# Mutating a nanobody against a Bacteroidota NAD(P)H-binding protein

The target, an NAD(P)H-binding protein from Bacteroidota or possibly one domain of it: MKIVITGSLGNISKPLAEELIRKKHAVTIISSKAERHVAIEALGARVAIGTIQDAEFLTETFKGADIVYLMEA

The starting nanobody: QVQLVESGGGLVQPRGSLRLSCAASGFTGGPHVYSWYRQAPGKEREMVSTIFTRSGEINYSDSVKGRFTISRDNAKNTVYLHMNSLKPEDTAVYYCNANRGSTSPWGQGTQVTVSS

The target site centred on a strand from Arg46 to Ile49. On one side lay a helix bearing Ala34, Glu35, His37, Val38 and Glu41. On the other lay an acidic patch, where Asp54, Glu56 and Glu60 accompanied Phe57 and Thr61.

The nanobody met the first helix largely through framework residues Tyr37, Arg45, Met47 and Trp106, while its binding loops, CDR1 to CDR3, covered the strand and acidic patch. Numbering is sequential along each chain and follows no antibody scheme.

All structures and binding outcomes here were computed predictions, and none was measured. Each round mutated the best design so far, called the working design.

## Round 1: N99V and S102Y

Relative to the starting nanobody, the N99V and S102Y variant was predicted to bind far worse. In CDR3, Asn99 had hydrogen-bonded to the backbone of target Val47 and Ile49, while Ser102 only grazed the target. The variant could not be placed reliably, so its contacts were unknown. Valine's side chain cannot form hydrogen bonds and tyrosine needs much more room than serine, so either mutation could have been responsible. Both were dropped.

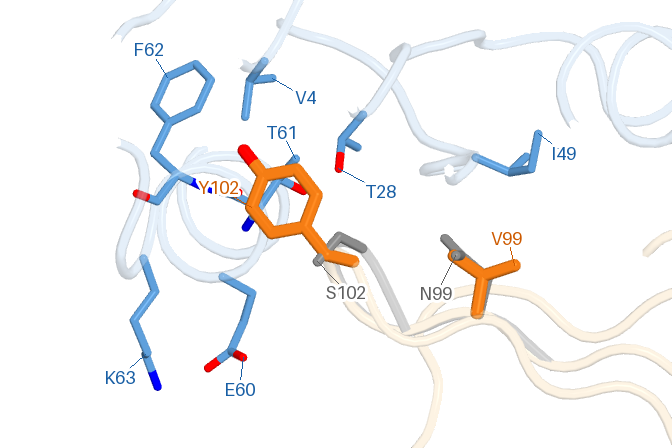
N99V and S102Y laid onto the earlier pose near target Thr28, Ile49 and Thr61, with old side chains gray, new ones orange and target residues blue. In every panel, a dashed line is a polar contact in that particular model; some don't hold up in repeat predictions, and the text doesn't count them.

## Round 2: R100Y

When R100Y was introduced into the working design, predicted binding declined. Arg100 in CDR3 had formed salt bridges with target Glu56 and Glu60. No dependable pose emerged with tyrosine, but losing a positive charge beside two carboxylates was a plausible cause. Arginine stayed.

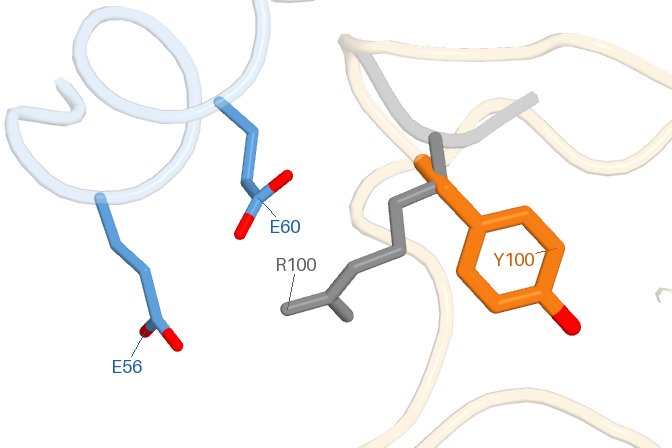
R100Y beside target Glu56 and Glu60.

## Round 3: H32F and G101A

The computed effect of H32F with G101A on binding was positive. In CDR1, His32 had rested against target Glu56, Phe57 and Glu60, and phenylalanine retained the latter two contacts. In CDR3, Gly101 had only skimmed the surface, whereas alanine packed against target Glu60 and Thr61.

A less polar ring may have suited target Phe57, and the added methyl may have filled a small gap, but their contributions could not be separated. Both entered the working design.

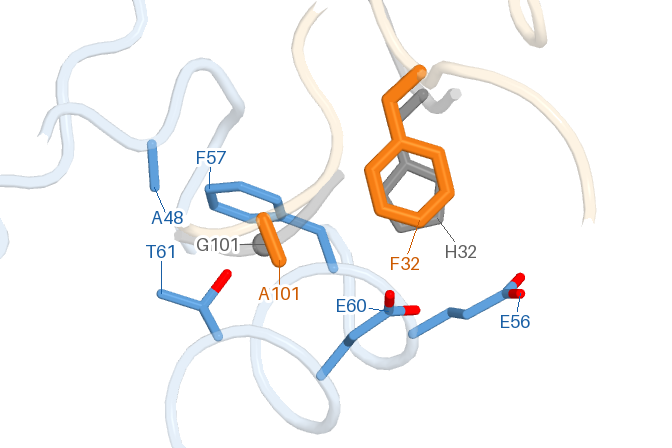
H32F and G101A with target Phe57, Glu60 and Thr61.

## Round 4: S102F

S102F was expected to weaken the complex. The binder's Ser102, which by now hydrogen-bonded to target Thr28, became a ring lying against target Arg46. Framework Trp106 also lost its packing against target Glu41. The new contact apparently did not repay these losses, and the mutation was set aside.

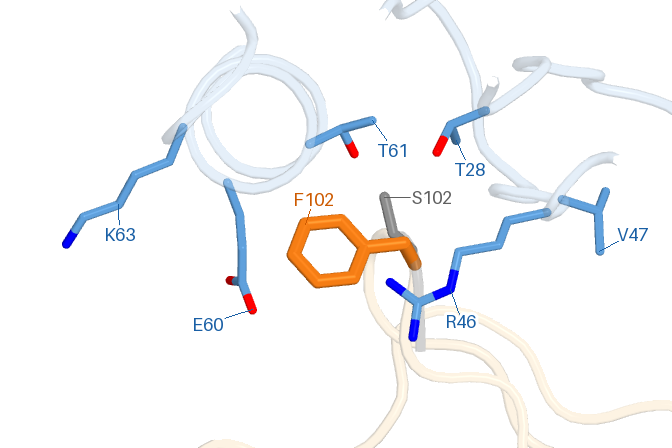
S102F near target Thr28, Arg46 and Val47.

## Round 5: R100Y and S104G

Together, R100Y and S104G greatly reduced predicted affinity. In CDR3, Arg100 had paired with target Glu60, and Ser104 had hydrogen-bonded to target His37. The variant had no trustworthy pose. R100Y had already been unfavorable alone, and removing the serine hydroxyl may have added to the cost. Neither was kept.

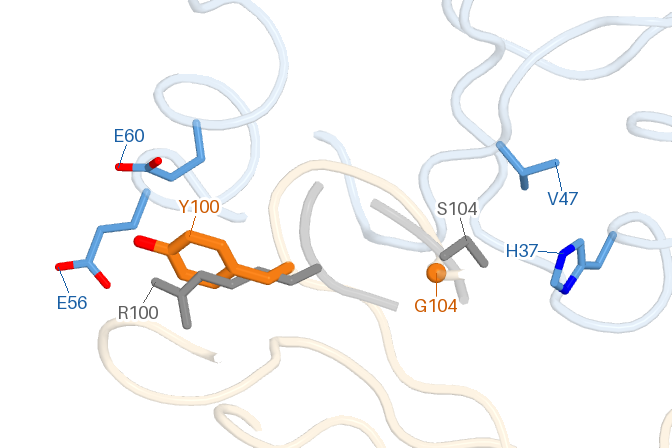
R100Y and S104G with target His37, Val47, Glu56 and Glu60.

## Round 6: G30S and S102G

The variant with G30S and S102G was predicted to bind more tightly than the working design. Position 30 in CDR1 made no lasting target contact before or after. Binder Gly102 gave up serine's hydrogen bond to target Thr28 and merely brushed the strand.

Packing appeared elsewhere, however: binder Phe32, Arg54 and Asn99 settled against target Glu56, Asp54 and Ala48, respectively. Glycine may have let CDR3 sit closer, or Ser30 may have influenced the shape of CDR1. Both were carried forward.

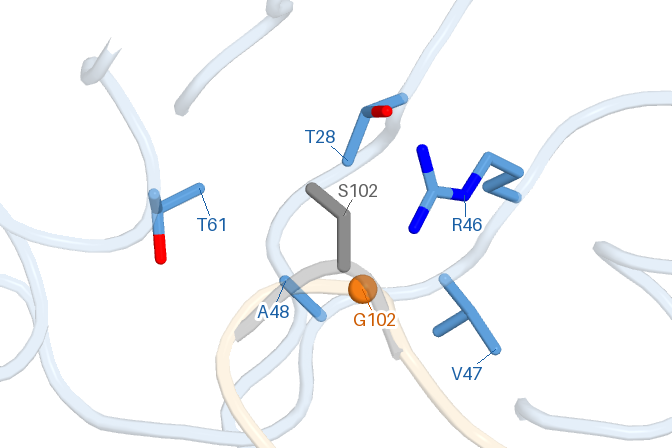
S102G beside target Thr28, Arg46, Val47 and Ala48.

## Round 7: A101Y and S104H

Compared with the working design, the A101Y and S104H variant was expected to bind much worse. Binder Ala101 had fitted against target Glu60 and Thr61, while Ser104 lightly touched target His37, Glu41 and Val47. Replacing small side chains with rings may have crowded the interface, although the pose was too uncertain to show this. The pair was discarded.

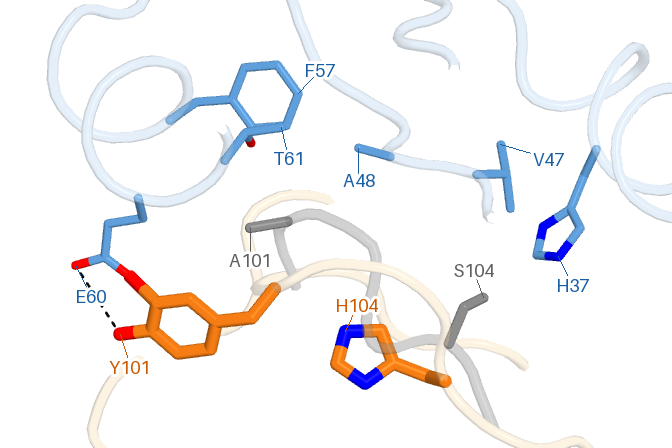
A101Y and S104H near target His37, Val47, Glu60 and Thr61.

## Round 8: F32N and N99S

With F32N and N99S introduced, modelled binding declined. Binder Asn32 still touched target Phe57 and gained a hydrogen bond to the backbone of target Ile49, but lacked the ring's packing against the glutamates. Binder Ser99 lost asparagine's backbone hydrogen bonds, perhaps being too short to reach the strand. Binder Ala101 also lost contact with target Thr61. Neither mutation was retained.

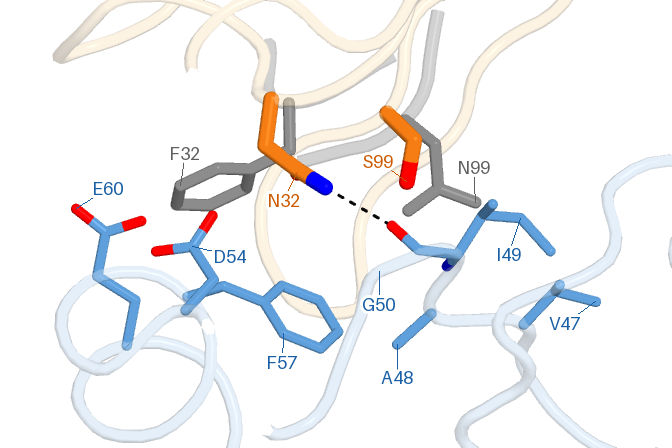
F32N and N99S with target Val47, Ala48, Ile49 and Phe57.

## Round 9: V33T

V33T had a positive effect on predicted binding. At this CDR1 position, both valine and threonine leaned on target Ile49, so the contacts did not explain the gain. Threonine keeps valine's branched shape while exchanging a methyl for a hydroxyl, which might suit a partly exposed position. Thr33 joined the working design.

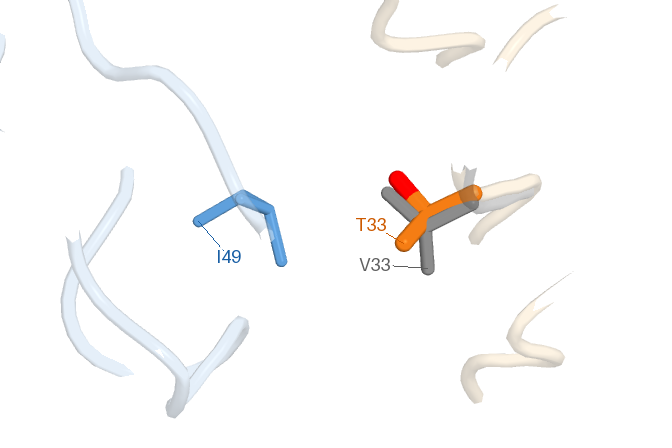
V33T beside target Ile49.

## Round 10: T33I

T33I was expected to make the complex weaker. Isoleucine maintained the contact with target Ile49, but Thr50 in CDR2 no longer packed against target Ala34. The larger side chain may have nudged that part of the binder away, a reminder that a hydrophobic neighbour does not always call for a more hydrophobic residue. Threonine stayed.

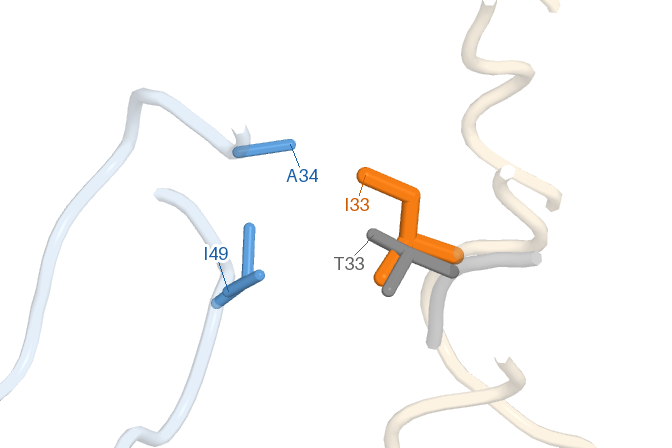
T33I with target Ala34 and Ile49.

## Round 11: N97R and R100Q

The N97R and R100Q mutations sharply lowered computed affinity. In CDR3, Asn97 had hardly reached target His37, whereas arginine hydrogen-bonded to it and formed a salt bridge with target Glu41. Binder Gln100, however, lost the salt bridge to target Glu60 and found no stable partner.

The framework suffered too: Tyr37 lost its hydrogen bond to the backbone of target Ala34 and its packing against target His37, and Arg45 parted from target Val38. These losses apparently outweighed the new bonds, and both mutations were dropped.

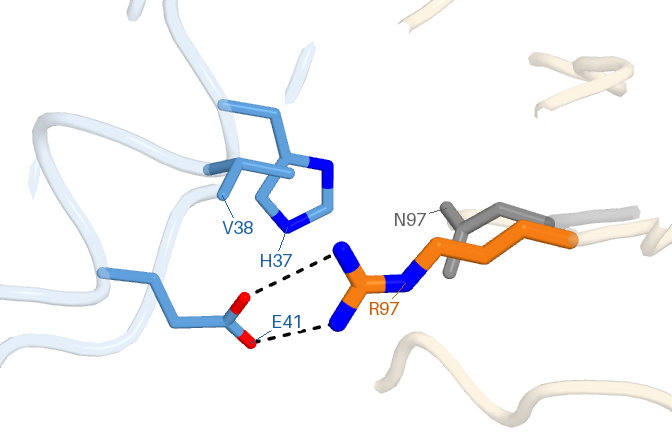
N97R near target His37, Val38 and Glu41.

## Round 12: G102F

The G102F variant was predicted to bind less tightly than the working design. Where glycine had just grazed the strand, phenylalanine lay against target Arg46, and binder Tyr37 gained a hydrogen bond to target His37. The contacts therefore did not account for the decline. Phenylalanine had now lost to both serine and glycine here, suggesting that the loop accommodated bulk poorly. Glycine remained.

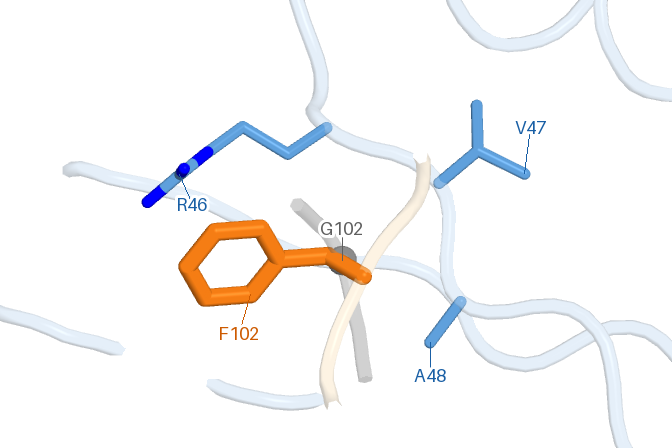
G102F beside target Arg46, Val47 and Ala48.

## Round 13: T33V and F52W

Relative to the working design, the variant with T33V and F52W was expected to bind far worse. Both binder positions stayed against target Ile49, and Trp52 in CDR2 also reached target Ser32 and Gly50. Polar contacts appeared elsewhere, but binder Phe32, Tyr37 and Met47 lost packing against target Glu60, His37 and Ala34, respectively. T33V undid an earlier gain, and the larger ring may also have shifted the binder. Neither was kept.

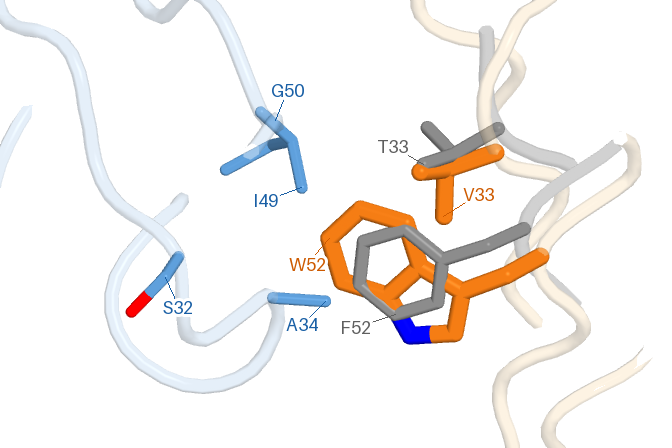
T33V and F52W with target Ser32, Ala34, Ile49 and Gly50.

## Round 14: T33L and R54L

When T33L and R54L were introduced, predicted binding fell steeply. Arg54 in CDR2 had formed salt bridges with target Asp54 and Glu56, whereas uncharged leucine only touched the aspartate. Binder Leu33 still met target Ile49, but binder Thr50 lost target Ala34, as it had with T33I. Lost charge and added bulk may both have mattered, and the pair was rejected.

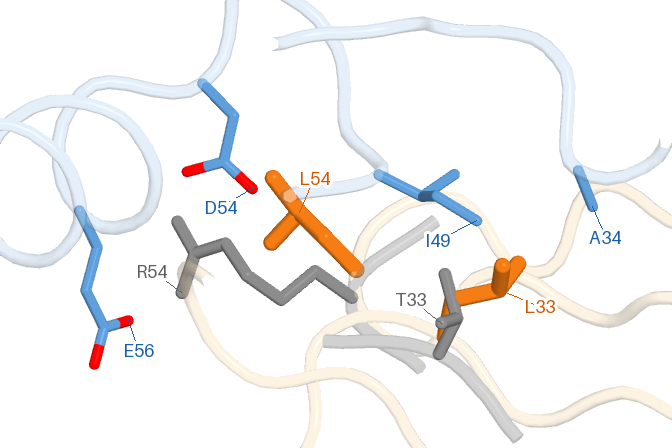
T33L and R54L near target Ala34, Ile49, Asp54 and Glu56.

## Round 15: N99I and R100K

The modelled effect of N99I and R100K on binding was strongly negative. Binder Ile99 preserved packing against target Ala48 and Ile49 but lost the hydrogen bond to the backbone of target Val47. Binder Lys100 kept the salt bridge to target Glu60. Elsewhere, binder Tyr37 and Asn97 gained hydrogen bonds to target His37, while Ala101 lost target Thr61.

Since charge was conserved, the missing backbone bond was a natural suspect, although lysine was never tested alone. The working design stood.

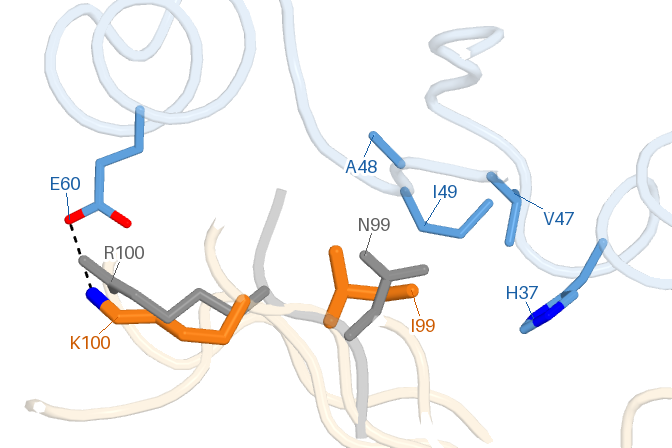
N99I and R100K with target Val47, Ala48, Ile49 and Glu60.

## Round 16: F32K and S104E

F32K and S104E were expected to weaken the complex greatly. Binder Phe32 had lain across target Glu56, Phe57 and Glu60, and Ser104 had sat near target Glu41. Without a reliable pose, the explanation was tentative: lysine may have replaced the flat ring poorly despite its acidic neighbours, and the new glutamate may have been repelled by target Glu41. Both were discarded.

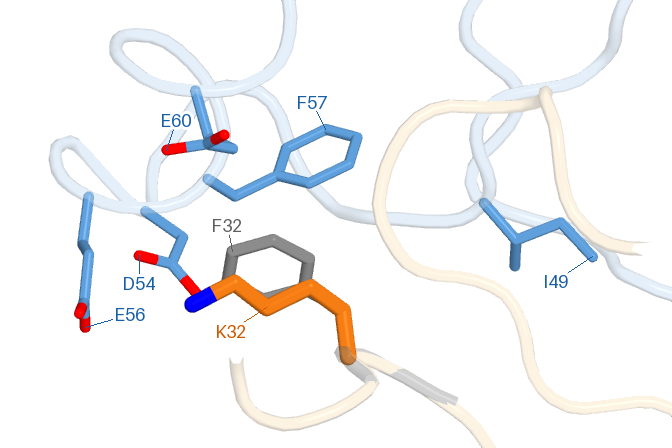
F32K near target Asp54, Glu56, Phe57 and Glu60.

## Round 17: R100Y and G102D

Combining R100Y and G102D cut predicted affinity substantially. Binder Tyr100 made no persistent contact where arginine had paired with target Glu60. Binder Asp102 gained a backbone-mediated hydrogen bond with target Arg46, and Ser104 gained one to the backbone of target Val47. These apparently could not offset losing the salt bridge and making CDR3 more negative near an acidic surface. Neither mutation was retained.

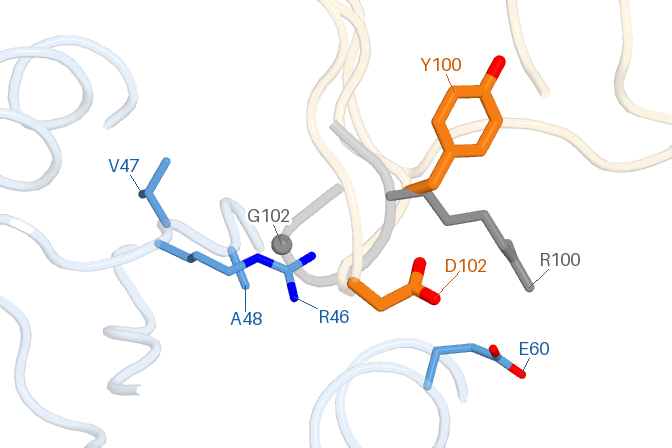
R100Y and G102D with target Arg46, Val47, Ala48 and Glu60.

## Round 18: F32M and R54A

The F32M and R54A variant was expected to bind less well than the working design. Binder Met32 covered the same target residues as phenylalanine, but Ala54 lost the salt bridges to target Asp54 and Glu56 and scarcely reached the surface. Binder Arg100 picked up a bridge to target Glu56, perhaps compensating in part. The contacts pointed toward R54A without clearing F32M, and both were dropped.

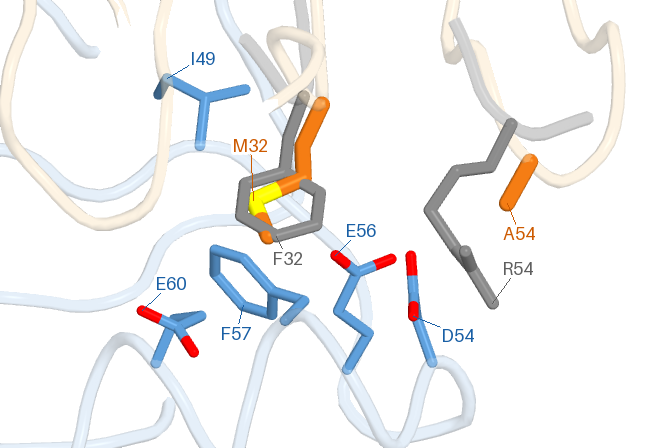
F32M and R54A near target Asp54, Glu56, Phe57 and Glu60.

## Round 19: F32Q and F52M

Against the working design, the variant with F32Q and F52M was predicted to bind much worse. Binder Gln32 still touched target Phe57 and hydrogen-bonded to target Glu60, but no longer packed against either glutamate. Binder Met52 only brushed target Ile49, where phenylalanine had rested. Although binder Asn97 and Ser104 gained hydrogen bonds to target His37, the lost aromatic packing seemed to matter more. Neither mutation was kept.

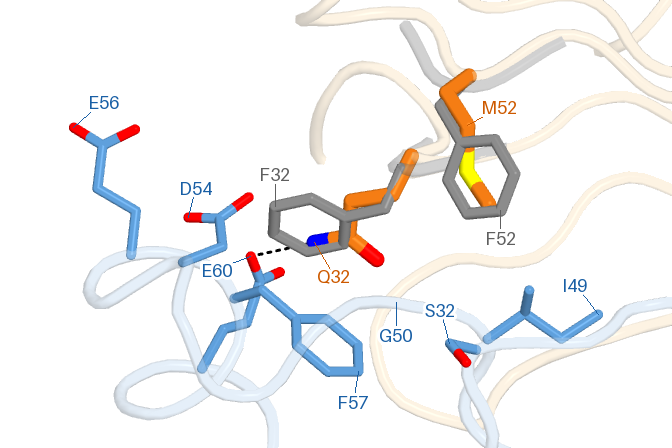
F32Q and F52M with target Ile49, Glu56, Phe57 and Glu60.

## The final design

The best design emerged from round 9, carrying G30S, H32F, V33T, G101A and S102G. It was predicted to bind far better than the starting nanobody, with moderate confidence in the modelled interface.

Its sequence: QVQLVESGGGLVQPRGSLRLSCAASGFTGSPFTYSWYRQAPGKEREMVSTIFTRSGEINYSDSVKGRFTISRDNAKNTVYLHMNSLKPEDTAVYYCNANRAGTSPWGQGTQVTVSS

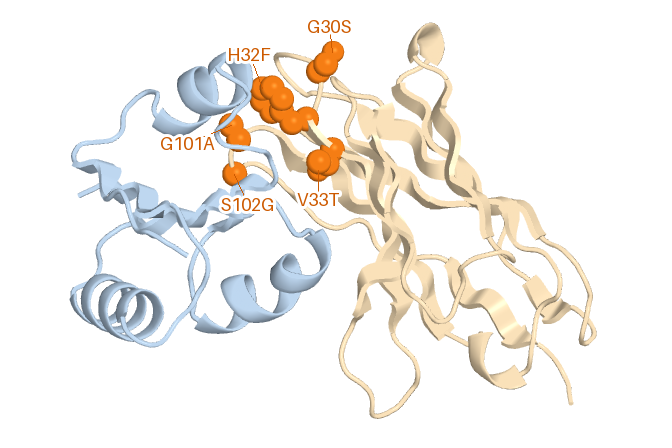
The whole final complex, with the target pale blue, the binder pale orange and side chains that differ from the start as orange spheres.

## What this target wants from a binder

At the acidic patch, the predictions favored arginines at binder positions 54 and 100, the first pairing with target Asp54 and Glu56 and the second with target Glu60. They also favored phenylalanine at binder position 32 against target Phe57, and a small alanine at 101 against target Glu60 and Thr61. Of these positions, only 100 was tested alone.

Along the target strand, the favored binder used Asn99 to hydrogen-bond to the backbone, with Phe52 and a compact Thr33 against target Ile49. Evidence for positions 52 and 99 again came from paired mutations. Binder position 102 fared best when small, and no variant replacing Ser104 improved the design. Binder Tyr37, Arg45, Met47, Thr50 and Trp106 held the target helix from Ala34 to Glu41, although none was mutated.

The predictions argued against neutralizing the arginines, removing the side chain that bonded to the strand, or adding bulk at binder positions 33 and 102. They favored modest changes that preserved contacts across the whole site over larger side chains that gained a contact in one place at the expense of others.